The binder covers a patch of bacterial 2,3,4,5-tetrahydropyridine-2,6-dicarboxylate N-acetyltransferase where loops, strands and a helix meet. Leucines, a valine and a methionine lie there alongside several small residues and a neighboring lysine and arginine.

Target sequence: MIYTLDGTTPKIADGVFLAPNSSVIGNVEIAENASVWFGVVIRGDNDLMRIGEGSNIQDNCVLHSDPGFSLTIGRNCTIGHSAIVHGCTIGDGTLIGMGATVLNGAVIGQNCLIGAGALVTEKTVIPDNSLVVGSPARVKRELGKEQIEGLNQSAIHYQENSNWFSEELSSKFLDR

The starting design is a helical minibinder of 74 residues: SEEIEAIRQLIMIGFDLEDLEAIFEGQPGEEILKELKEFLKKHGDYDPKDNSEENKKKLYKLGMEFLDEYEKSH

Co-folded model of the target and the binder:
């Protein structure tokens, strides 16, 4: 569902898959070929929230911001199932692991992998090409070229899945 | 499951067992990786300290076999 709040309607580009039970509210921009999966909440009731081209927001993610902390997700990012992404900047090609939390003012570089359940605390700066794990999150090592290419291919795979769901998803009620 | 698919994708991307263990430490999926580690010990021809492309292919092959069987029983 797309919701207008105080006269502000989300700007959603062509080719975006929005799952039927997702909620996108207010001051949100979603670029071409991005996808928003089942149970996702993107609440733009504060500063602008941008989701870059080709990025996928997987099932049950919560995207939000506070005043003064806009949300920017770059191109071809993957936001893993049940992640909380809050008022931060995520560089192109980065994968946020399932169940991770990224807090206000954090700046995550390009082509990073944030481990499952990691907690990226407020205003933490993570360099490009980083493998990051833990709660609180720490850089474990630099990613290699093959791993970075694999992150990009994972995002492209989700773009293909969004096309599949856009064309073939249907609903059936078990009614009487 | 989501954990099985996440582990499968990371193996396909080329992360080794040490990386996978760090990524899932204390998270859903950690138990699967403990069992994968035991499975790999039984198969002897995988060396976690070997960074060669040949050893990475062994993890890929054995990892996919393990995850397929794990999914059938869970």
């Amino acid at each position: 569902m797309i919701y207008t709040l105080d006269g502000t309607t989300p700007k959603i580009a062509d080719g975006v898959f929005l799952a039927p039970n997702s909620s996108v509210i207010g001051n949100v921009e979603i670029a071409e070929n991005a996808s928003v999966w089942f149970g996702v909440v993107i609440r733009g009731d504060n500063d602008l929230m941008r989701i870059g081209e080709g990025s996928n927001i997987q099932d049950n993610c919560v995207l939000h911001s506070d005043p003064g902390f806009s949300l920017t997700i770059g191109r071809n990012c993957t936001i893993g199932h049940s992640a909380i992404v809050h008022g931060c900047t995520i560089g192109d090609g980065t994968l946020i692991g399932m169940g991770a939390t990224v807090l206000n003012g954090a700046v995550i570089g390009q082509n990073c992998l944030i481990g499952a359940g990691a907690l990226v605390t407020e205003k933490t700066v993570i360099p490009d090409n980083s493998l990051v794990v833990g709660s609180p999150a720490r850089v474990k090592r630099e990613l290699g070229k093959e791993q970075i290419e694999g992150l990009n291919q994972s995002a492209i795979h989700y773009q293909e899945n969004s096309n599949w769901f856009s064309e073939e998803l249907s609903s059936k009620f078990l009614d009487r | 499951s989501e954990e099985i698919e996440a582990i499968r994708q990371l193996i396909m991307i080329g992360f080794d067992l040490e990386d996978l263990e760090a990524i899932f430490e204390g998270q859903p999926g950690e138990e699967i990786l403990k069992e994968l580690k035991e499975f790999l010990k039984k198969h002897g021809d995988y060396d976690p300290k070997d960074n060669s492309e040949e050893n990475k292919k062994k993890l890929y092959k054995l990892g996919m076999e393990f995850l397929d069987e794990y999914e059938k029983s869970h």

Every structure and outcome here is predicted, and none comes from measurement. Each variant makes its swaps in the binder, starting from the best design so far.

Binder Glu18, in helix 2, only grazes target Lys140. What does E18D do to predicted affinity?

Prediction: Nothing meaningful, and the swap is not kept. Binder Asp18 and Asp19 both gain salt bridges to target Lys140, but these bring no clear benefit.

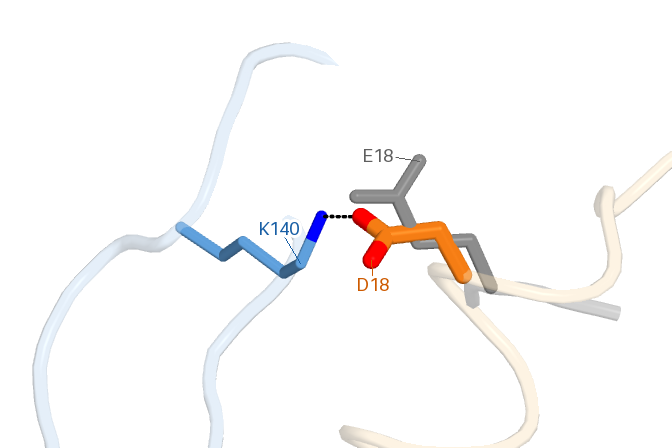
E18D beside target Lys140, with the old side chain gray, the new one orange and target residues blue. Here and below, any dashes link polar atoms that lie close in one sampled model; the discussion ignores those that don't recur across predictions.

Binder Glu2 rests on target His81 and Met98, and Ala22 on target Lys140. Binder Ile23 meets target Leu113 and Leu131 and makes a backbone hydrogen bond to target Ala116, which binder Phe24 also touches. Do E2S, A22I, I23T and F24L do anything to modelled binding?

Prediction: Yes, they weaken it and are dropped. Ile22 still reaches target Lys140, but the other three lose most or all of their contact. Reduced nonpolar packing is a likely cause.

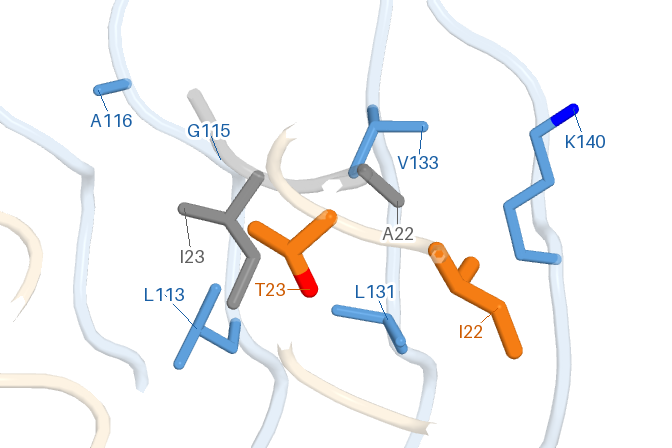
I23T and A22I near target Leu113, Ala116, Leu131 and Lys140.

Binder Phe15, in the loop after helix 1, lies against target Leu113, Leu143 and Gln147. True or false: F15L strengthens predicted binding.

Prediction: True, and this becomes the best design so far. Leu15 keeps only target Leu113, while binder Leu10 gains that same partner and binder Glu3 and Ala6 reach target Met98. A smaller hydrophobic side chain may let helix 1 settle closer.

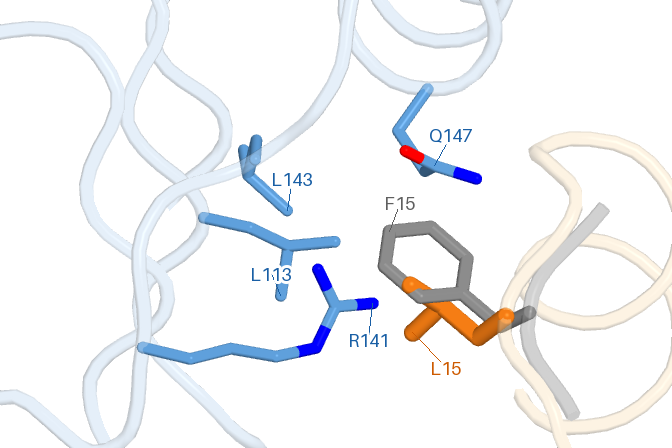
F15L near target Leu113, Leu143 and Gln147.

Binder Gln9, in helix 1, hydrogen-bonds to target Ser154, and Glu18 skims target Lys140. What do Q9F and E18D do to predicted affinity?

Prediction: They raise it, and both are carried forward. Phe9 lies across target Leu95, Gly150, Leu151 and Ser154, and Asp18 pairs with target Lys140. Since E18D alone was neutral earlier, the gain probably comes from the ring covering this largely nonpolar patch.

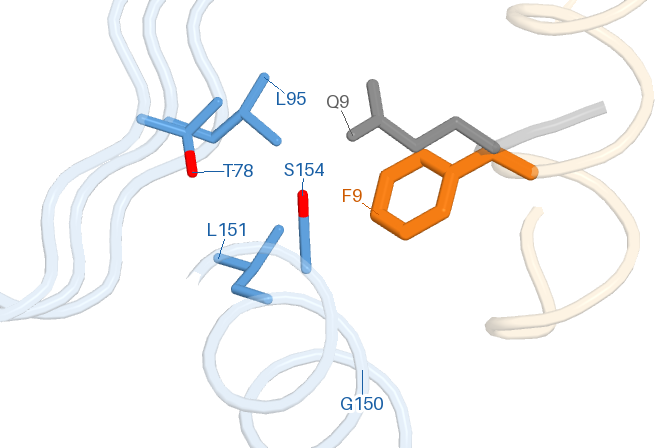
Q9F near target Leu95, Gly150, Leu151 and Ser154.

Binder Glu2, at the start of helix 1, touches target His81 and Met98, while binder Met12, Asp16 and Leu20 have no lasting target contact. Do E2P, M12K, D16N and L20I affect computed binding at all?

Prediction: Yes, they strengthen it, and all four are kept. Pro2 retains target Met98, and the other three stay off the target. Elsewhere, binder Lys56 gains a salt bridge to target Glu146, and binder Gln27 a hydrogen bond to the backbone of target Ala116. The benefit may be indirect, and no single swap can be credited.

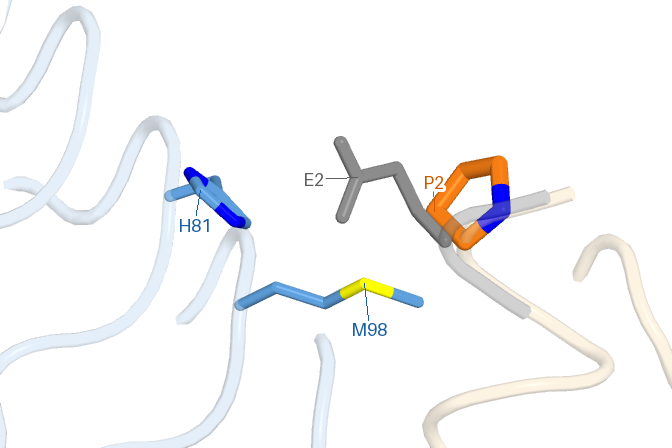
E2P beside target His81 and Met98.

Binder Pro2 touches target Met98, and Ile23, in helix 2, now rests on target Gly115 and Ala116. Binder Phe24 has no steady partner, and Glu53 sits near the like-charged target Glu146. True or false: P2A, I23G, F24Y and E53H strengthen predicted binding.

Prediction: False; binding gets much weaker, and the variant is discarded. Ala2 keeps its contact, Gly23 and Tyr24 only brush the target, and His53 makes no steady contact. Glycine removes a hydrophobic side chain and may loosen the helix, plausibly outweighing any relief of charge repulsion.

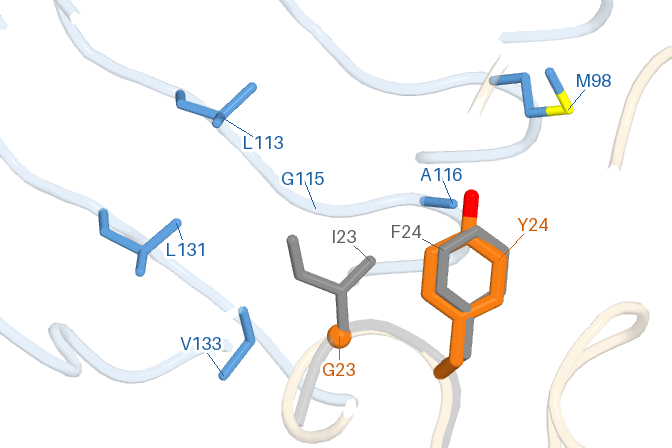
I23G and F24Y near target Gly115, Ala116 and Val133.

Binder Ser73, in helix 4, has no regular contact with the target. What does S73K do to predicted affinity?

Prediction: Affinity holds steady, and serine stays. Lys73 is also away from the interface, which probably explains the result.

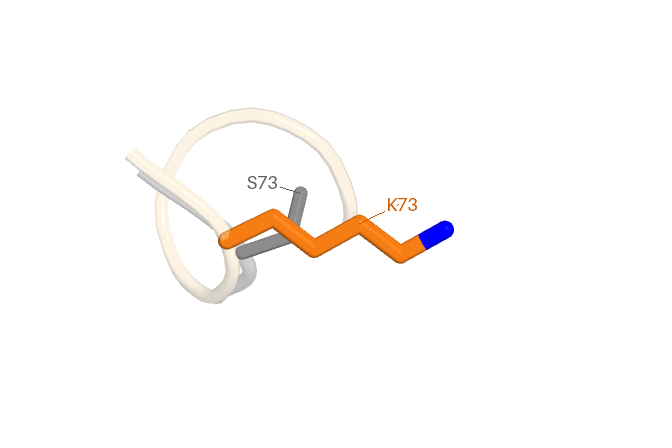
S73K, with no target residue close enough to draw.

Binder Glu3 grazes target Met98, and Lys12 has no steady partner. In the binder loop, the Gly14 backbone hydrogen-bonds to target Gln147, which Leu15 now leans on. Do E3H, K12E, G14E and L15K change modelled binding?

Prediction: Yes, they weaken it greatly and are dropped. The binder cannot be placed reliably, so its new contacts are unknown. Putting charges in a loop beside target leucines may be costly, as may losing glycine's flexibility.

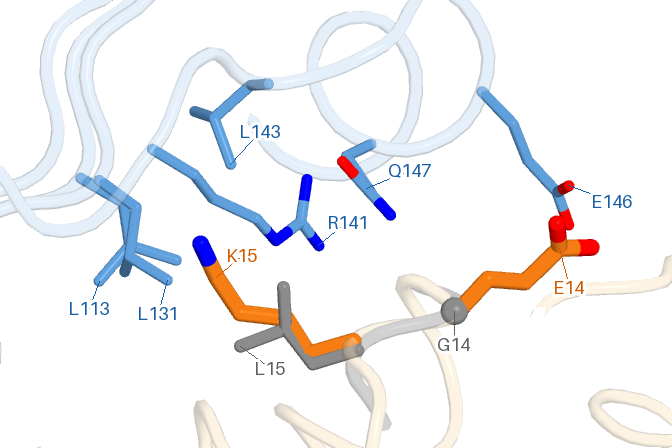
L15K and G14E laid onto the earlier design's pose, near target Leu113, Leu143 and Gln147.

Binder Glu3, Leu10 and Asn51 lightly touch target Met98, Leu113 and Arg141, respectively, and binder Leu15 meets target Gln147. True or false: E3L, L10V, L15H and N51W strengthen predicted binding.

Prediction: False; it is far weaker, and none is kept. No dependable binding arrangement emerges. Polar histidine may suit position 15 poorly, though the other swaps could contribute.

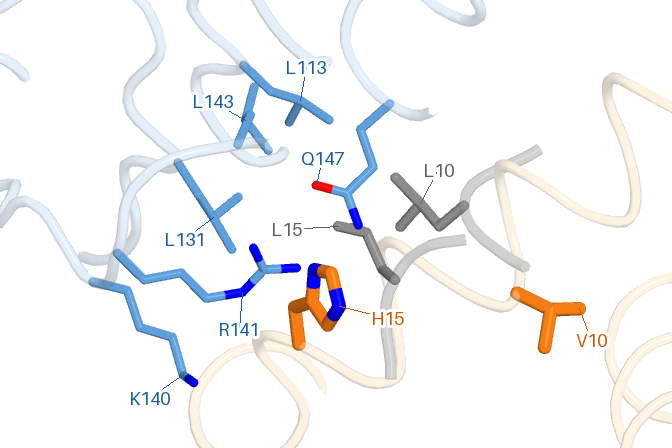
L15H and L10V laid onto the earlier design's pose, near target Leu113, Leu131 and Gln147.

Binder Leu15 sits against target Gln147. What does L15E alone do to predicted affinity?

Prediction: It lowers it sharply, so leucine stays. This one swap leaves the binder's placement uncertain. A carboxylate probably pays heavily for shedding water near target Leu113, Leu131 and Leu143.

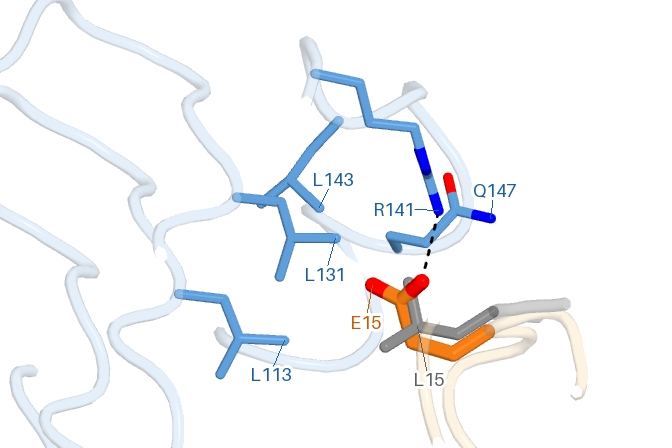
L15E near target Leu113, Leu131, Leu143 and Gln147.

Binder Ile13 covers target Gly150, binder Gly14 and Leu15 engage target Gln147, and binder Asn51 skims target Arg141. Do I13H, G14L, L15W and N51E do anything to computed binding?

Prediction: Yes, they weaken it greatly and are set aside. His13 touches target Gly150 and Gln153, and Trp15 reaches target Leu113, Leu131, Leu143 and Gln147. Leu14 loses the backbone hydrogen bond, and Glu51 has no steady partner. The bulkier loop may fit awkwardly despite tryptophan's broad contact.

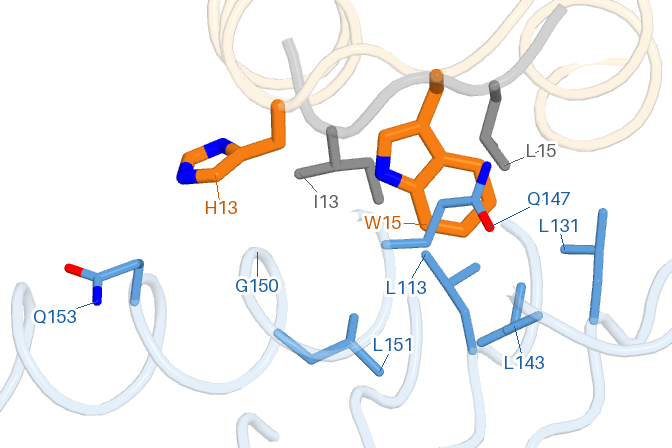
L15W and I13H near target Leu113, Gln147, Gly150 and Gln153.

Binder Pro2 rests on target Met98, and Leu15 on target Gln147. True or false: P2A and L15W strengthen predicted binding.

Prediction: False; it falls steeply, and neither is kept. The modelled complex is too uncertain to assign contacts. Tryptophan's bulk is a plausible cause, consistent with leucine beating phenylalanine, but P2A is not ruled out.

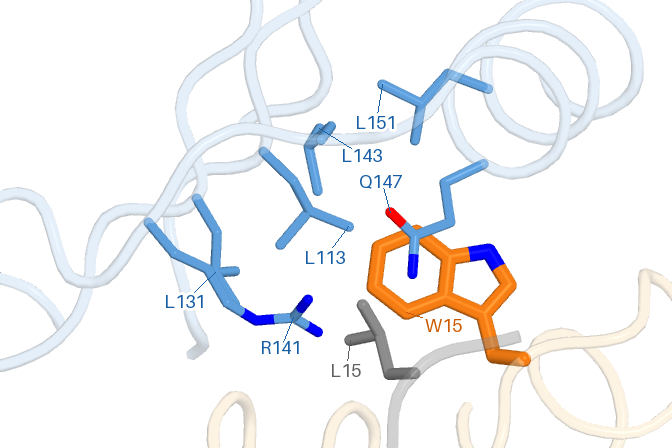
L15W near target Leu113, Leu131, Leu143 and Gln147.

Binder Pro2 touches target Met98, Asp18 pairs with target Lys140, Asn51 brushes target Arg141, and Lys58 has no lasting target contact. What do P2L, D18E, N51D and K58L do to predicted affinity?

Prediction: Nothing meaningful, and the best design so far stands. Each new residue behaves like the old one, including Glu18 with its salt bridge, which suggests these positions have some latitude.

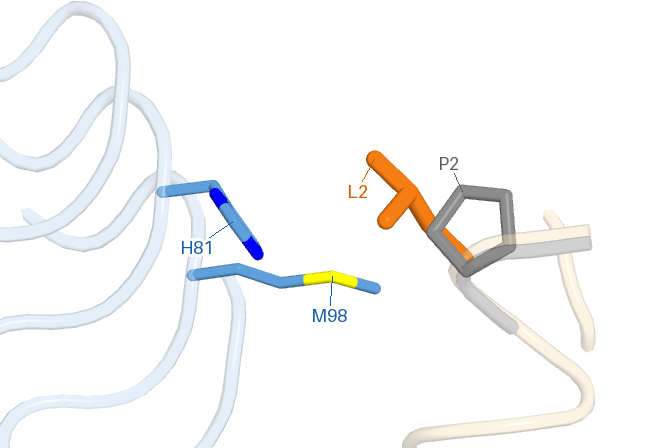
P2L beside target His81 and Met98.

Binder Asp18 forms a salt bridge with target Lys140, and Gln27, in a binder loop, hydrogen-bonds to the backbone of target Ala116. Do D18N and Q27I affect modelled binding at all?

Prediction: Not really, and they are not kept. Asn18 hydrogen-bonds to target Lys140, while binder Ile27 and Phe24 settle against target Ala116. The new contacts may offset those lost.

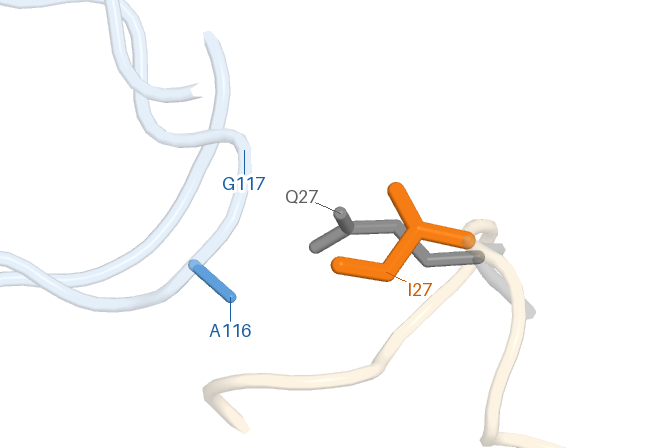
Q27I beside target Ala116 and Gly117.

Binder Asp19 forms salt bridges with target Lys140 and Arg141 and touches target Leu131, while Ala22 fits against target Val133 and Lys140. Binder Asn51 grazes target Arg141, and Glu53 lies near target Glu146. True or false: D19Y, A22L, N51W and E53N strengthen predicted binding.

Prediction: False; binding is much weaker, and the variant is dropped. It has no reliable position on the target. Lost salt bridges and crowding along helix 2 are likely reasons, though neither is isolated.

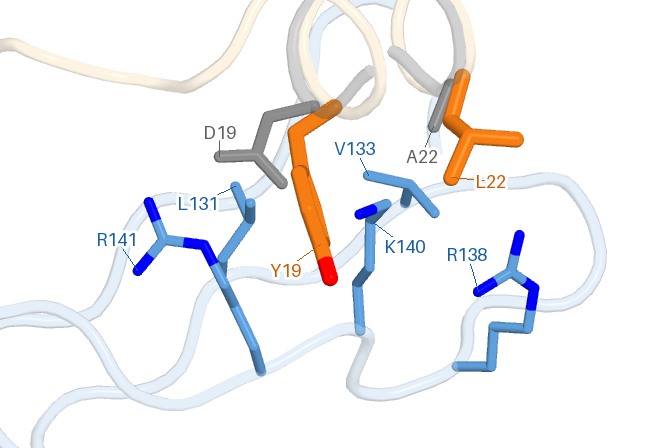
D19Y and A22L laid onto the earlier design's pose, near target Val133, Lys140 and Arg141.

Binder Ile13, in helix 1, lies on target Gly150, and Lys56, in helix 4, pairs with target Glu146. What do I13R and K56E do to predicted affinity?

Prediction: They lower it greatly and are discarded. No trustworthy contacts can be read. Arg13 would put charge where a hydrophobic side chain sat, and Glu56 would turn attraction into repulsion, so either could be responsible.

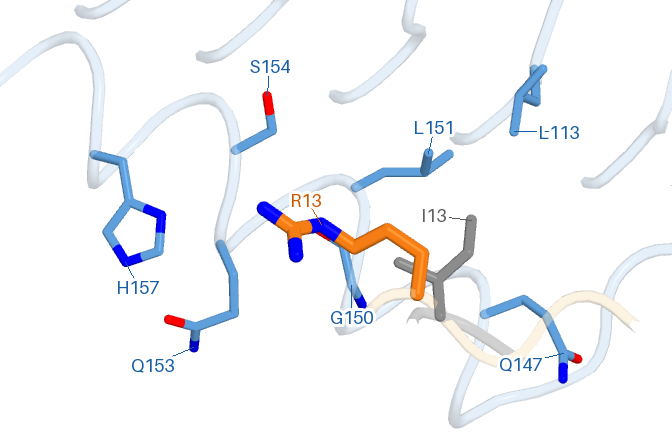
I13R near target Gln147, Gly150, Leu151 and Ser154.

The best design overall carries E2P, Q9F, M12K, F15L, D16N, E18D and L20I. Its interface is confidently modelled, and it is predicted to bind far better than the start.

Final sequence: SPEIEAIRFLIKIGLNLDDIEAIFEGQPGEEILKELKEFLKKHGDYDPKDNSEENKKKLYKLGMEFLDEYEKSH

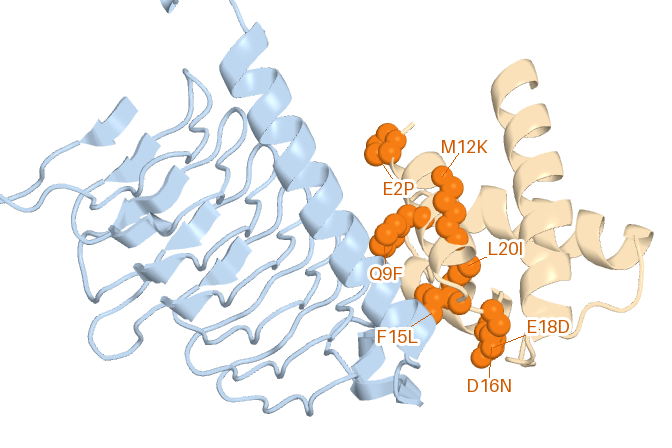
The final complex, with the target pale blue, the binder pale orange and side chains that differ from the start as orange spheres.

The predictions favor a medium-sized hydrophobic residue, leucine, at binder position 15, and probably an aromatic ring at position 9 over target Leu95 and Ser154. Grouped swaps give less direct support for keeping binder Ile13 on target Gly150, Gly14 beside target Gln147, a small Ala22 against target Val133, and Ile23 on target Gly115 and Ala116. They likewise favor complementary charges, with binder Asp19 facing target Lys140 and Arg141, and binder Lys56 facing target Glu146. Binder positions 18, 27 and 73 appear more forgiving. The clearest thing to avoid is a negative charge at position 15. The predictions also disfavor combinations that put bulk or charge at positions 13 to 15, shrink Ile23, or remove the salt bridges at positions 19 and 56.